# Reading an antibody interface with a GST N-terminal domain-containing protein

The surface covered by this antibody Fv is made mostly of loops and helices, with a little strand, and it mixes charged, polar and hydrophobic side chains. It belongs to a bacterial GST N-terminal domain-containing protein.

Target sequence: MSETQEVTVYSRNHCPYCDQVKKYLQTNNIEYVEKNVELNEAFAEELWNMGMQSVPVTVIGENKILGMNVTKFKQVLNL

Starting antibody: VH: EVQLVQSGAEVKKPGSSVKVSCKASGGTFRKYAFSWVRQAPGQGLEWMGVILPAIGRTNYAQKFQGRVTITADESTSTAYMELSSLRSEDTAVYYCARTDAITGYGISWGQGTLVTVSS VL: NFMLTQPHSVSESPGKTVTISCTRSSGKFVYYPNQWYQQRPGSAPTTVIYEANKRPSGVPDRFSGSIDSSSNSASLTISGLKTEDEADYYCQSVDDERNAWVFGGGTKLTVL

Predicted starting complex, target first:
């Protein structure tokens, strides 16, 4: 039985690495919610509460993936 | 425009502790993370750890786990680094760096604090 | 758990171009933000490149950064070298498992 997990991408404006993550997810038909930390300070606080110091951060269940780590995306998303 | 002013140089004996302060001016203290980086004489930069003052969260380099404590006081806009059980190899210049909590790069650096550990 | 390897020193003449390399031993450089710091003798470090290729305000456009995925390396390029560019240069990346900064060993740039 497969489980569907919500995918959240914490991002900012003018962020090429953020764009790469979003493109990667889109190319693989993975739906995600984007939380742009410049649009809402609460999103920045969520990022800080995870102990993360930069964007992009992709949250999939309990997994928190910093940057464009394709190896970890494949592992966590079973790709 | 933004300044980080660190406390003055210190001379310490082995086995003691040192606490270095880093007072930030300008900007909103809560929007930033504060890292501590040291540099032994003639050596490169070595990251020690970071604090996110908005939530009080710290993260330490494995090498310093158990000996370093990083704290912050939002009311005085000051970050602190305390290193215990000092040894001669802890002789170094200790820098604080204020980083943007979103981008993670070092926006400004303090002037450095020389800590000399000698018997 | 990875290393960032930089050449120990490089030298070049005023007006010329120099490139300082930084090779990451494991994990892909292109996955993570990369920074470069300049440290002049007797001074604190300053940031000259962040996020691989961006310059902070006040850093001249003759400083540029890039990442080469095939060699798993970052490069700092300084064109139109000036004597004031003589400094130590450190590359930096992130250990995502430990959420920690990792510095290269530093490169001494001599402008002759």
């Amino acid at each position: 039985m497969s489980e569907t997990q919500e995918v959240t991408v914490y991002s900012r404006n003018h962020c090429p690495y953020c764009d790469q993550v979003k493109k990667y997810l889109q190319t693989n038909n993975i739906e995600y919610v984007e939380k742009n930390v410049e649009l809402n300070e609460a999103f920045a606080e969520e990022l800080w509460n995870m102990g993360m110091q930069s964007v992009p951060v992709t949250v999939i269940g309990e997994n928190k993936i910093l940057g464009m780590n394709v190896t970890k995306f494949k592992q966590v998303l079973n790709l | 425009e933004v300044q980080l002013v660190q406390s003055g140089a210190e001379v310490k004996k082995p086995g003691s502790s040192v606490k270095v302060s880093c007072k930030a001016s300008g900007g909103t203290f809560r929007k930033y993370a504060f890292s501590w980086v040291r540099q032994a004489p003639g050596q490169g930069l070595e990251w020690m750890g970071v604090i996110l003052p908005a939530i009080g969260r710290t993260n330490y380099a494995q090498k310093f786990q158990g000996r370093v404590t990083i704290t912050a006081d939002e009311s005085t806009s000051t970050a602190y680094m305390e290193l215990s059980s000092l040894r001669s190899e802890d002789t170094a210049v200790y820098y604080c760096a204020r980083t943007d909590a979103i981008t993670g790069y070092g926006i400004s650096w303090g002037q450095g604090t020389l800590v000399t550990v000698s018997s | 758990n990875f290393m960032l390897t930089q050449p120990h020193s490089v030298s070049e003449s005023p007006g010329k171009t120099v490139t300082i390399s930084c090779t990451r031993s494991s994990g892909k450089f292109v996955y993570y933000p990369n920074q470069w710091y300049q440290q002049r003798p007797g001074s604190a470090p300053t940031t000259v490149i962040y996020e691989a290729n961006k310059r902070p305000s006040g850093v001249p456009d003759r400083f540029s950064g890039s990442i080469d995925s095939s060699s798993n390396s970052a490069s700092l390029t300084i064109s139109g070298l000036k004597t004031e560019d003589e400094a130590d240069y450190y590359c930096q990346s992130v250990d995502d498992e430990r959420n920690a900064w990792v510095f290269g060993g530093g490169t001494k740039l001599t402008v002759l």

All structures and binding effects here are computed, and it would take experiments to confirm them. Antibody residues carry H: for the heavy chain or L: for the light chain and are numbered sequentially along each. Residues without a prefix belong to the target. Each mutant is built on and compared with the reference, the best design so far.

## The H2, L2 and H3 loops

Q: What does H:I55V + L:A52D do to the starting antibody?

A: It brings a large predicted gain and becomes the reference. The starting antibody cannot be placed reliably on the target, so there are no earlier contacts to compare. Now H:V55, in CDR-H2, rests against W48 and N49, while L:D52, in CDR-L2, lies against Y17 and hydrogen bonds to it. Aspartate offers an acceptor that the alanine side chain lacks, but either edit could account for the gain.

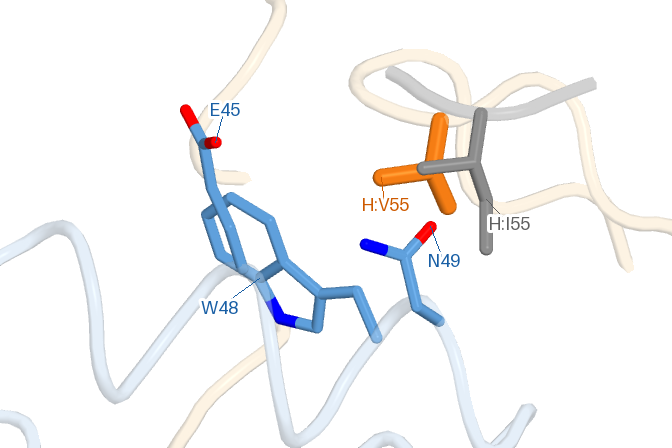
H:I55V near target E45, W48 and N49, with the old side chain gray, the new one orange and target residues blue. The close-ups each come from a single predicted structure, whose polar contacts are dashed; the text follows the consensus of the predictions, so the two can differ.

Q: How does H:I102V + L:Y32V compare with this reference?

A: Predicted binding is about the same, and the reference stays. In CDR-H3, H:V102 still touches V37 and W48 but gives up R12 and the backbone hydrogen bond with target V55. In CDR-L1, L:V32 keeps its backbone bond to Y17 but loses L66, G67 and the hydrogen bond to N69. L:N99 picks up M52, yet the contacts hardly explain why so much trimming is tolerated.

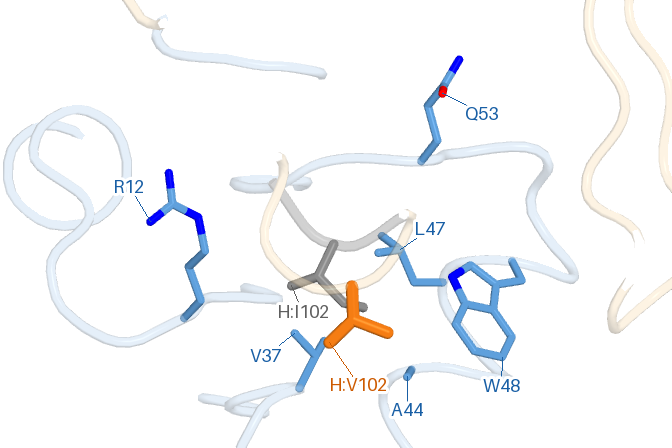
H:I102V among target R12, V37, W48 and Q53.

Q: What follows from H:A101G + H:T103S, both in CDR-H3?

A: Predicted binding is stronger, and both edits are carried forward. H:G101 loses alanine's packing against W48 but keeps the backbone hydrogen bond to it. H:T103 leans on R12, whereas H:S103 pairs its backbone with that of Q53. Between them, H:I102 trades W48 for E38 and also bonds to the Q53 backbone. Smaller side chains may let the loop settle against the target's main chain, though neither edit is tested alone.

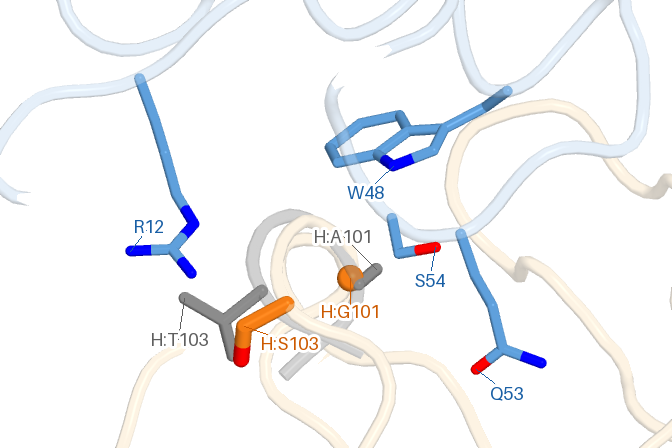
H:A101G + H:T103S beside target R12, W48, Q53 and S54.

Q: Does H:G106T, further along CDR-H3, make a difference?

A: There is essentially no predicted change, so glycine stays. Neither residue has a steady contact with the target, which may be why the swap is tolerated. Nearby, H:S103 meets R12 and H:I102 loses its backbone bond with Q53.

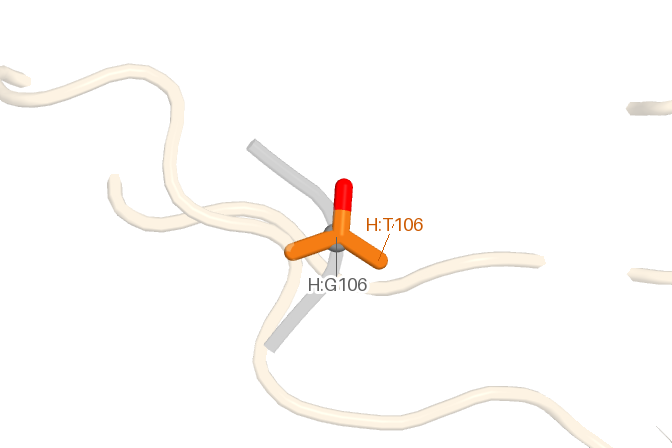
H:G106T, with no target residue close enough to be drawn.

Q: How does H:R57I + L:D52F fare?

A: The pair gives a predicted loss and is dropped. In CDR-H2, H:R57 hydrogen bonds to the backbone of N49, while isoleucine only grazes W48, N49 and G51. L:F52 stays against Y17 without aspartate's hydrogen bond, and L:Y32 loses its backbone bond to Y17 too. Both edits replace polar partners with hydrocarbon, a plausible cost that cannot be divided between them.

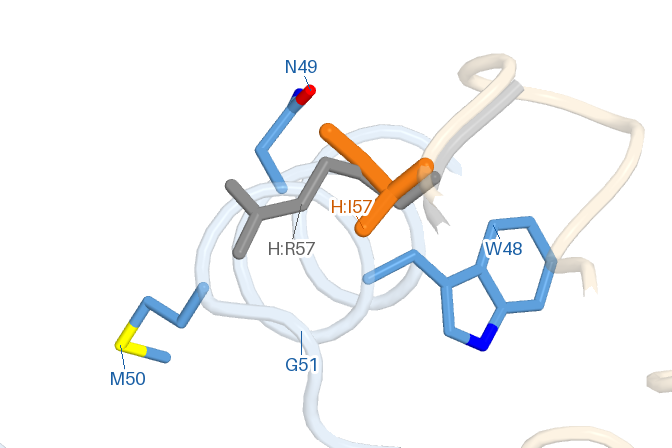
H:R57I next to target W48, N49, M50 and G51.

## Around target Q53

Q: What is the effect of H:A33I in CDR-H1?

A: Predicted binding holds about level, and the reference is unchanged. Alanine scarcely reaches Q53, whereas isoleucine sits against it. L:N99 gains a backbone hydrogen bond to Q53 as H:I102 loses its own, so the changes may offset one another.

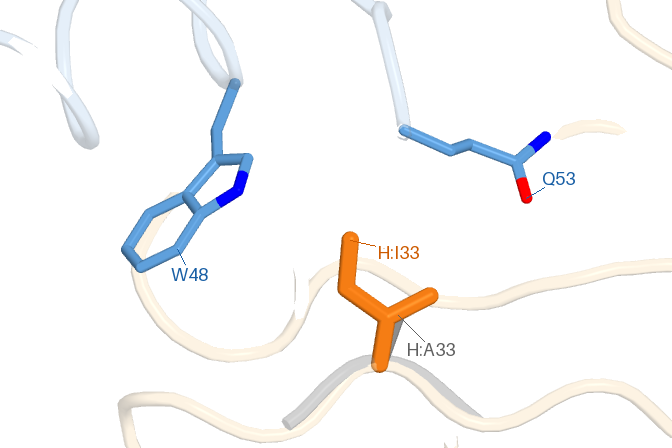
H:A33I with target W48 and Q53.

Q: What happens with H:V50Q in CDR-H2?

A: Predicted binding is much weaker, so valine stays. H:V50 only brushes Q53, while glutamine presses against it and adds a hydrogen bond. H:R57 gains G51, and H:I102 loses its backbone bond with Q53, but that bond also disappears in tolerated mutants. The contacts therefore do not explain the loss. Burying a longer, polar side chain may cost more than its hydrogen bond repays.

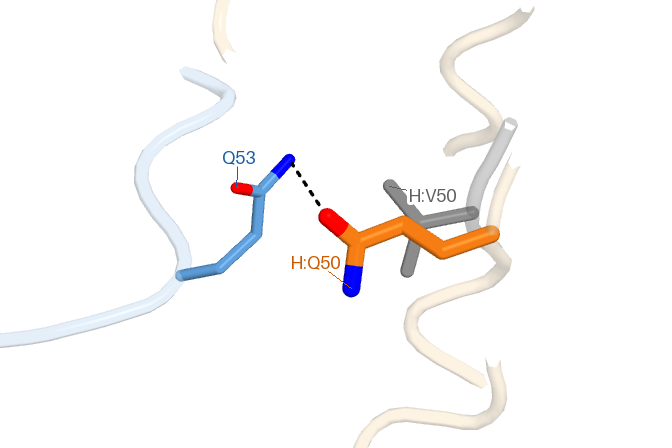
H:V50Q beside target Q53.

## The light-chain loops

Q: How does the interface respond to L:D52E?

A: The result is a large predicted loss, and the edit is discarded. Like aspartate, glutamate touches Y17 and hydrogen bonds to it. The only contact lost is on the other chain, between H:L52 and G51, which does little to explain so large an effect. The extra methylene may make the same interaction harder to accommodate.

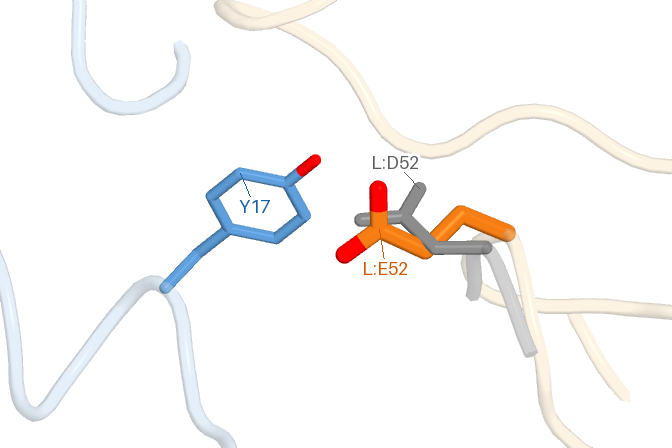
L:D52E beside target Y17.

Q: What about the neighboring edit L:E51H?

A: Predicted binding is far weaker, and glutamate is retained. L:E51 forms a salt bridge with R12, which the mostly neutral histidine scarcely reaches. H:I102 also loses R12, E38 and its backbone bond with Q53. New contacts from H:R57 and H:I102 to W48, and from L:N99 to G51, apparently do not compensate. This single edit suggests that a negative charge facing R12 matters.

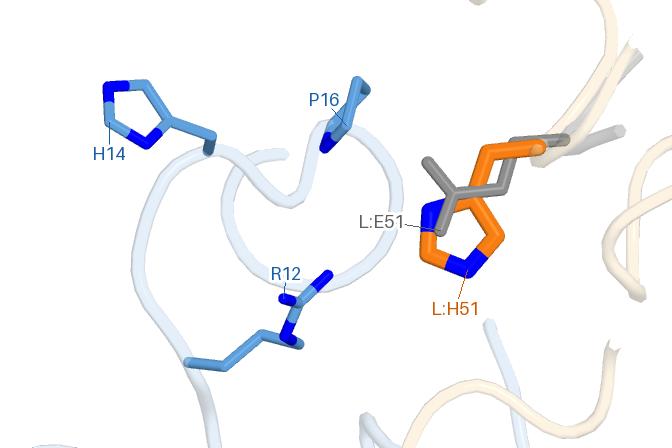
L:E51H near target R12, H14 and P16.

Q: What comes of L:Y31F + L:D96R?

A: A large predicted loss rules the pair out. In the reference, L:Y31 of CDR-L1 lies along M68 through T71 and hydrogen bonds to M68 and T71, while L:D96 of CDR-L3 touches L66 and bonds to N69. The mutant has no dependable modelled placement, so its contacts are unknown. Removing the tyrosine hydroxyl or reversing the aspartate's charge could each be responsible.

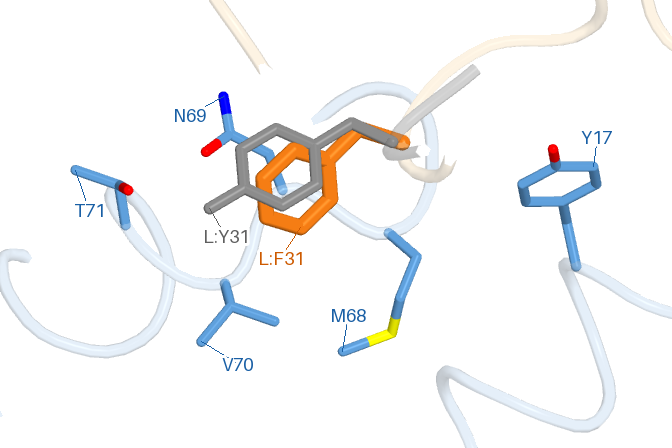
L:Y31F laid onto the reference's pose, with target Y17, M68, N69, V70 and T71.

Q: Where does L:D52L stand against the reference?

A: Its predicted binding is much weaker, so aspartate remains. Leucine cannot make the hydrogen bond to Y17 and only skims that residue. Elsewhere, H:I102 loses E38 and H:R57 gains G51. Since glutamate keeps the bond and also fares badly, the position seems to need both aspartate's polarity and its short reach.

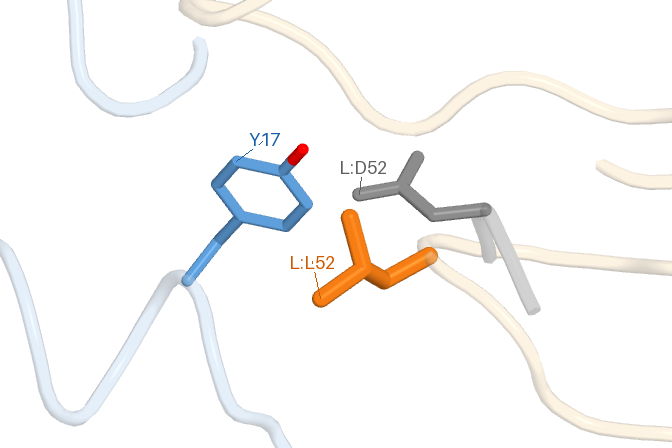
L:D52L beside target Y17.

## The stretch from W48 to Q53 and its surroundings

Q: What does H:V55T + H:T99I change?

A: Predicted binding is weaker, and neither edit is kept. H:V55 contacts E45, W48 and N49, while the similarly sized but more polar threonine loses E45. In CDR-H3, H:T99 hydrogen bonds to Q53, whereas isoleucine has no hydroxyl and no lasting target contact. H:I102 also loses E38. The cost could come from either site.

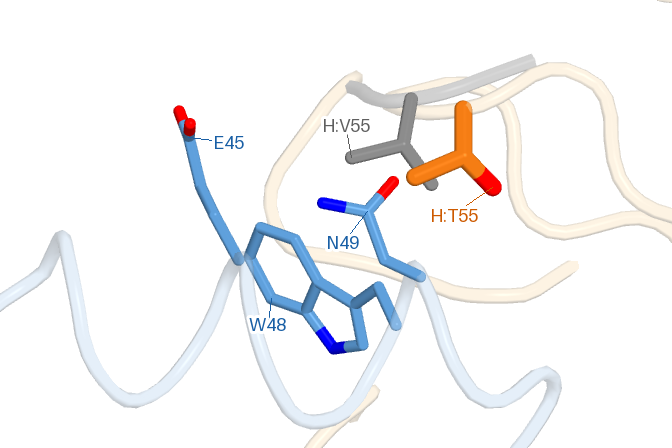
H:V55T near target E45, W48 and N49.

Q: How does H:L52F in CDR-H2 turn out?

A: It yields a predicted gain and becomes the reference. Phenylalanine keeps leucine's contacts with W48, G51 and Q53 and extends to M52. Around it, H:R57 meets G51, and both L:N99 and L:W101 gain hydrogen bonds to Q53. The broad ring probably fills this patch better and may help seat the neighboring loops.

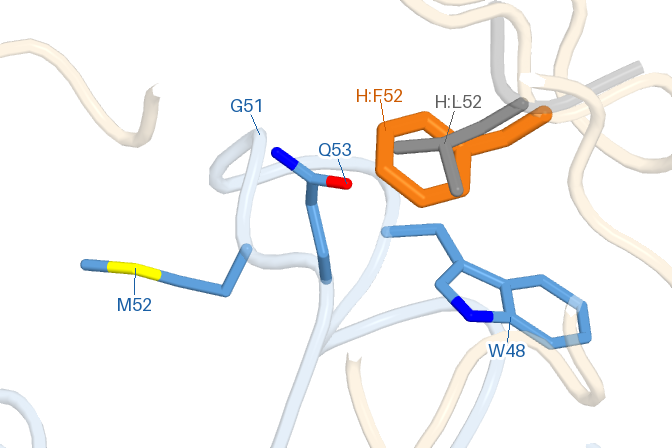
H:L52F among target W48, G51, M52 and Q53.

Q: What is the outcome of H:G101A + L:D96E?

A: This is a predicted loss, so the reference stands. Alanine keeps the backbone bond to W48 and adds packing there, but H:I102 loses R12 and its backbone bond with target V55, and H:G104 loses its backbone bond with Q53. L:D96 touches L66, hydrogen bonds to N69 and forms a salt bridge with K72. Glutamate, despite its matching charge, merely grazes L66 and N69. Either disturbance could explain the result.

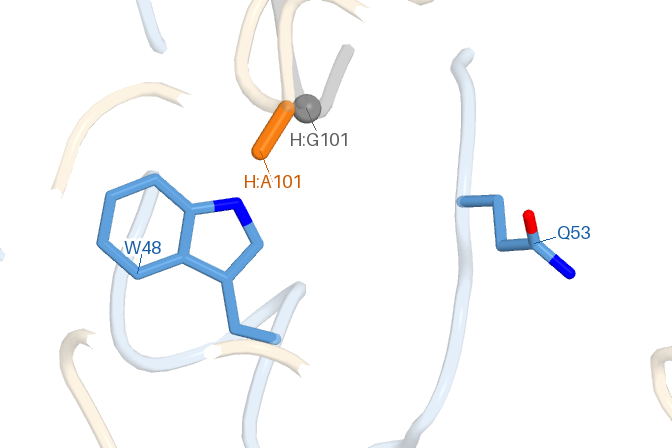
H:G101A beside target W48 and Q53.

Q: How do H:F52S + L:E51Y act together?

A: They make predicted binding weaker and are set aside. Serine still touches W48 and hydrogen bonds to Q53, but loses the ring's contacts with G51 and M52. L:Y51 rests on P16 instead of forming a salt bridge with R12. L:K54 loses its bond to the backbone of target H14 and its proximity to the like-charged R12, and L:V94 leaves L66. The result fits the earlier single edits at these positions without separating their shares.

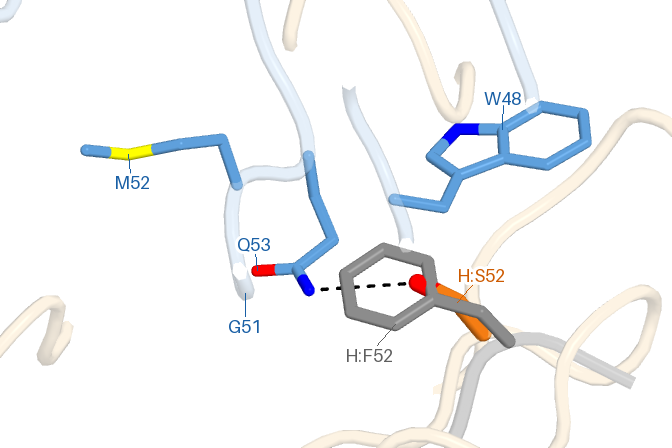
H:F52S among target W48, G51, M52 and Q53.

Q: What does the combination H:G101A + L:Y32V give?

A: It gives a predicted loss and is not carried forward. Alanine again adds packing to its backbone bond with W48. L:V32 retains Y17 and L66 but loses G67 and the hydrogen bond to N69. Suspicion falls on alanine, since L:Y32V is tolerated in an earlier pair, but that background differs and neither edit is isolated.

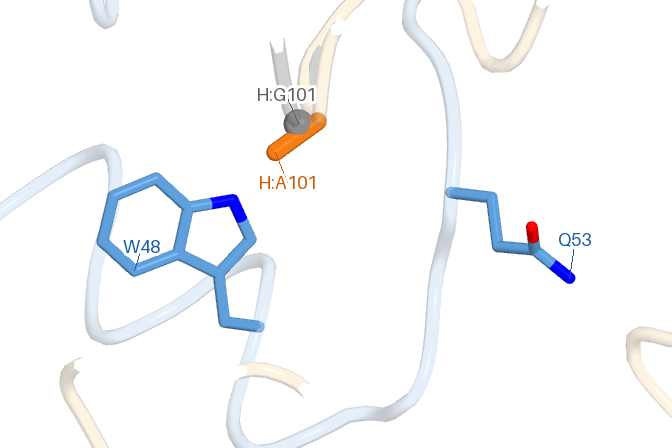
H:G101A with target W48 and Q53.

Q: How does H:V55T + L:N99H compare?

A: Predicted binding is weaker, leaving the reference in place. H:T55 keeps E45 and N49 but loses W48. In CDR-L3, histidine preserves asparagine's contact with M52 and backbone bond to Q53, and adds G51. H:N59 gains a bond to the G51 backbone, while H:F52 loses G51 and M52 and H:R57 loses G51. Histidine may displace these neighbors, or threonine may suit W48 less well.

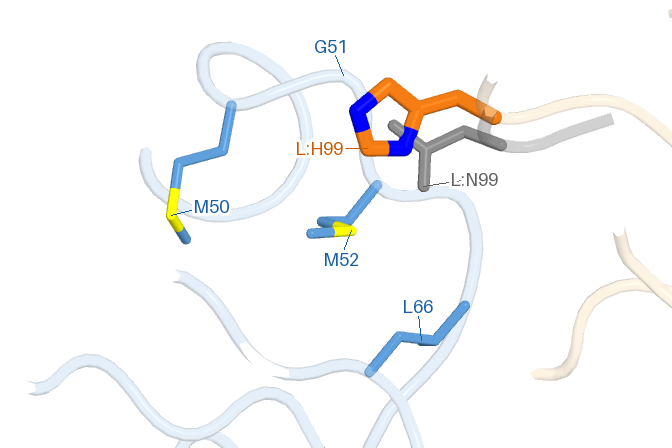
L:N99H near target M50, G51, M52 and L66.

## The whole interface

The best design overall carries H:L52F + H:I55V + H:A101G + H:T103S + L:A52D. It shows a large predicted gain over the start, and its interface is modelled with confidence.

Final antibody: VH: EVQLVQSGAEVKKPGSSVKVSCKASGGTFRKYAFSWVRQAPGQGLEWMGVIFPAVGRTNYAQKFQGRVTITADESTSTAYMELSSLRSEDTAVYYCARTDGISGYGISWGQGTLVTVSS VL: NFMLTQPHSVSESPGKTVTISCTRSSGKFVYYPNQWYQQRPGSAPTTVIYEDNKRPSGVPDRFSGSIDSSSNSASLTISGLKTEDEADYYCQSVDDERNAWVFGGGTKLTVL

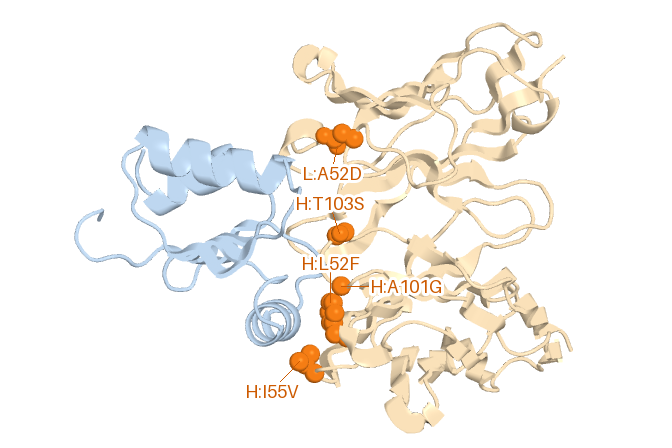
The whole final complex, with the target pale blue, the antibody pale orange and side chains that differ from the start as orange spheres.

On the heavy chain, the predictions favor an aromatic ring at H:52 spanning W48, G51, M52 and Q53, with compact hydrophobic valines at H:50 and H:55. H:R57 bonds to the N49 backbone, and H:R30, never varied, forms salt bridges with E41 and E45. CDR-H3 works largely through backbone bonds to target W48, Q53 and V55. Glycine at H:101 and serine at H:103 appear to suit it, though that evidence comes from paired edits.

On the light chain, the clearest predicted preferences are glutamate at L:51 facing R12 and aspartate at L:52 facing Y17. Paired edits also support keeping L:Y31 along M68 through T71 and L:D96 beside N69 and K72.

The predictions argue against removing or lengthening the light-chain aspartates, taking the charge away from L:51, and placing glutamine at H:50. They favor side chains matched in both length and chemistry over those that simply add a contact.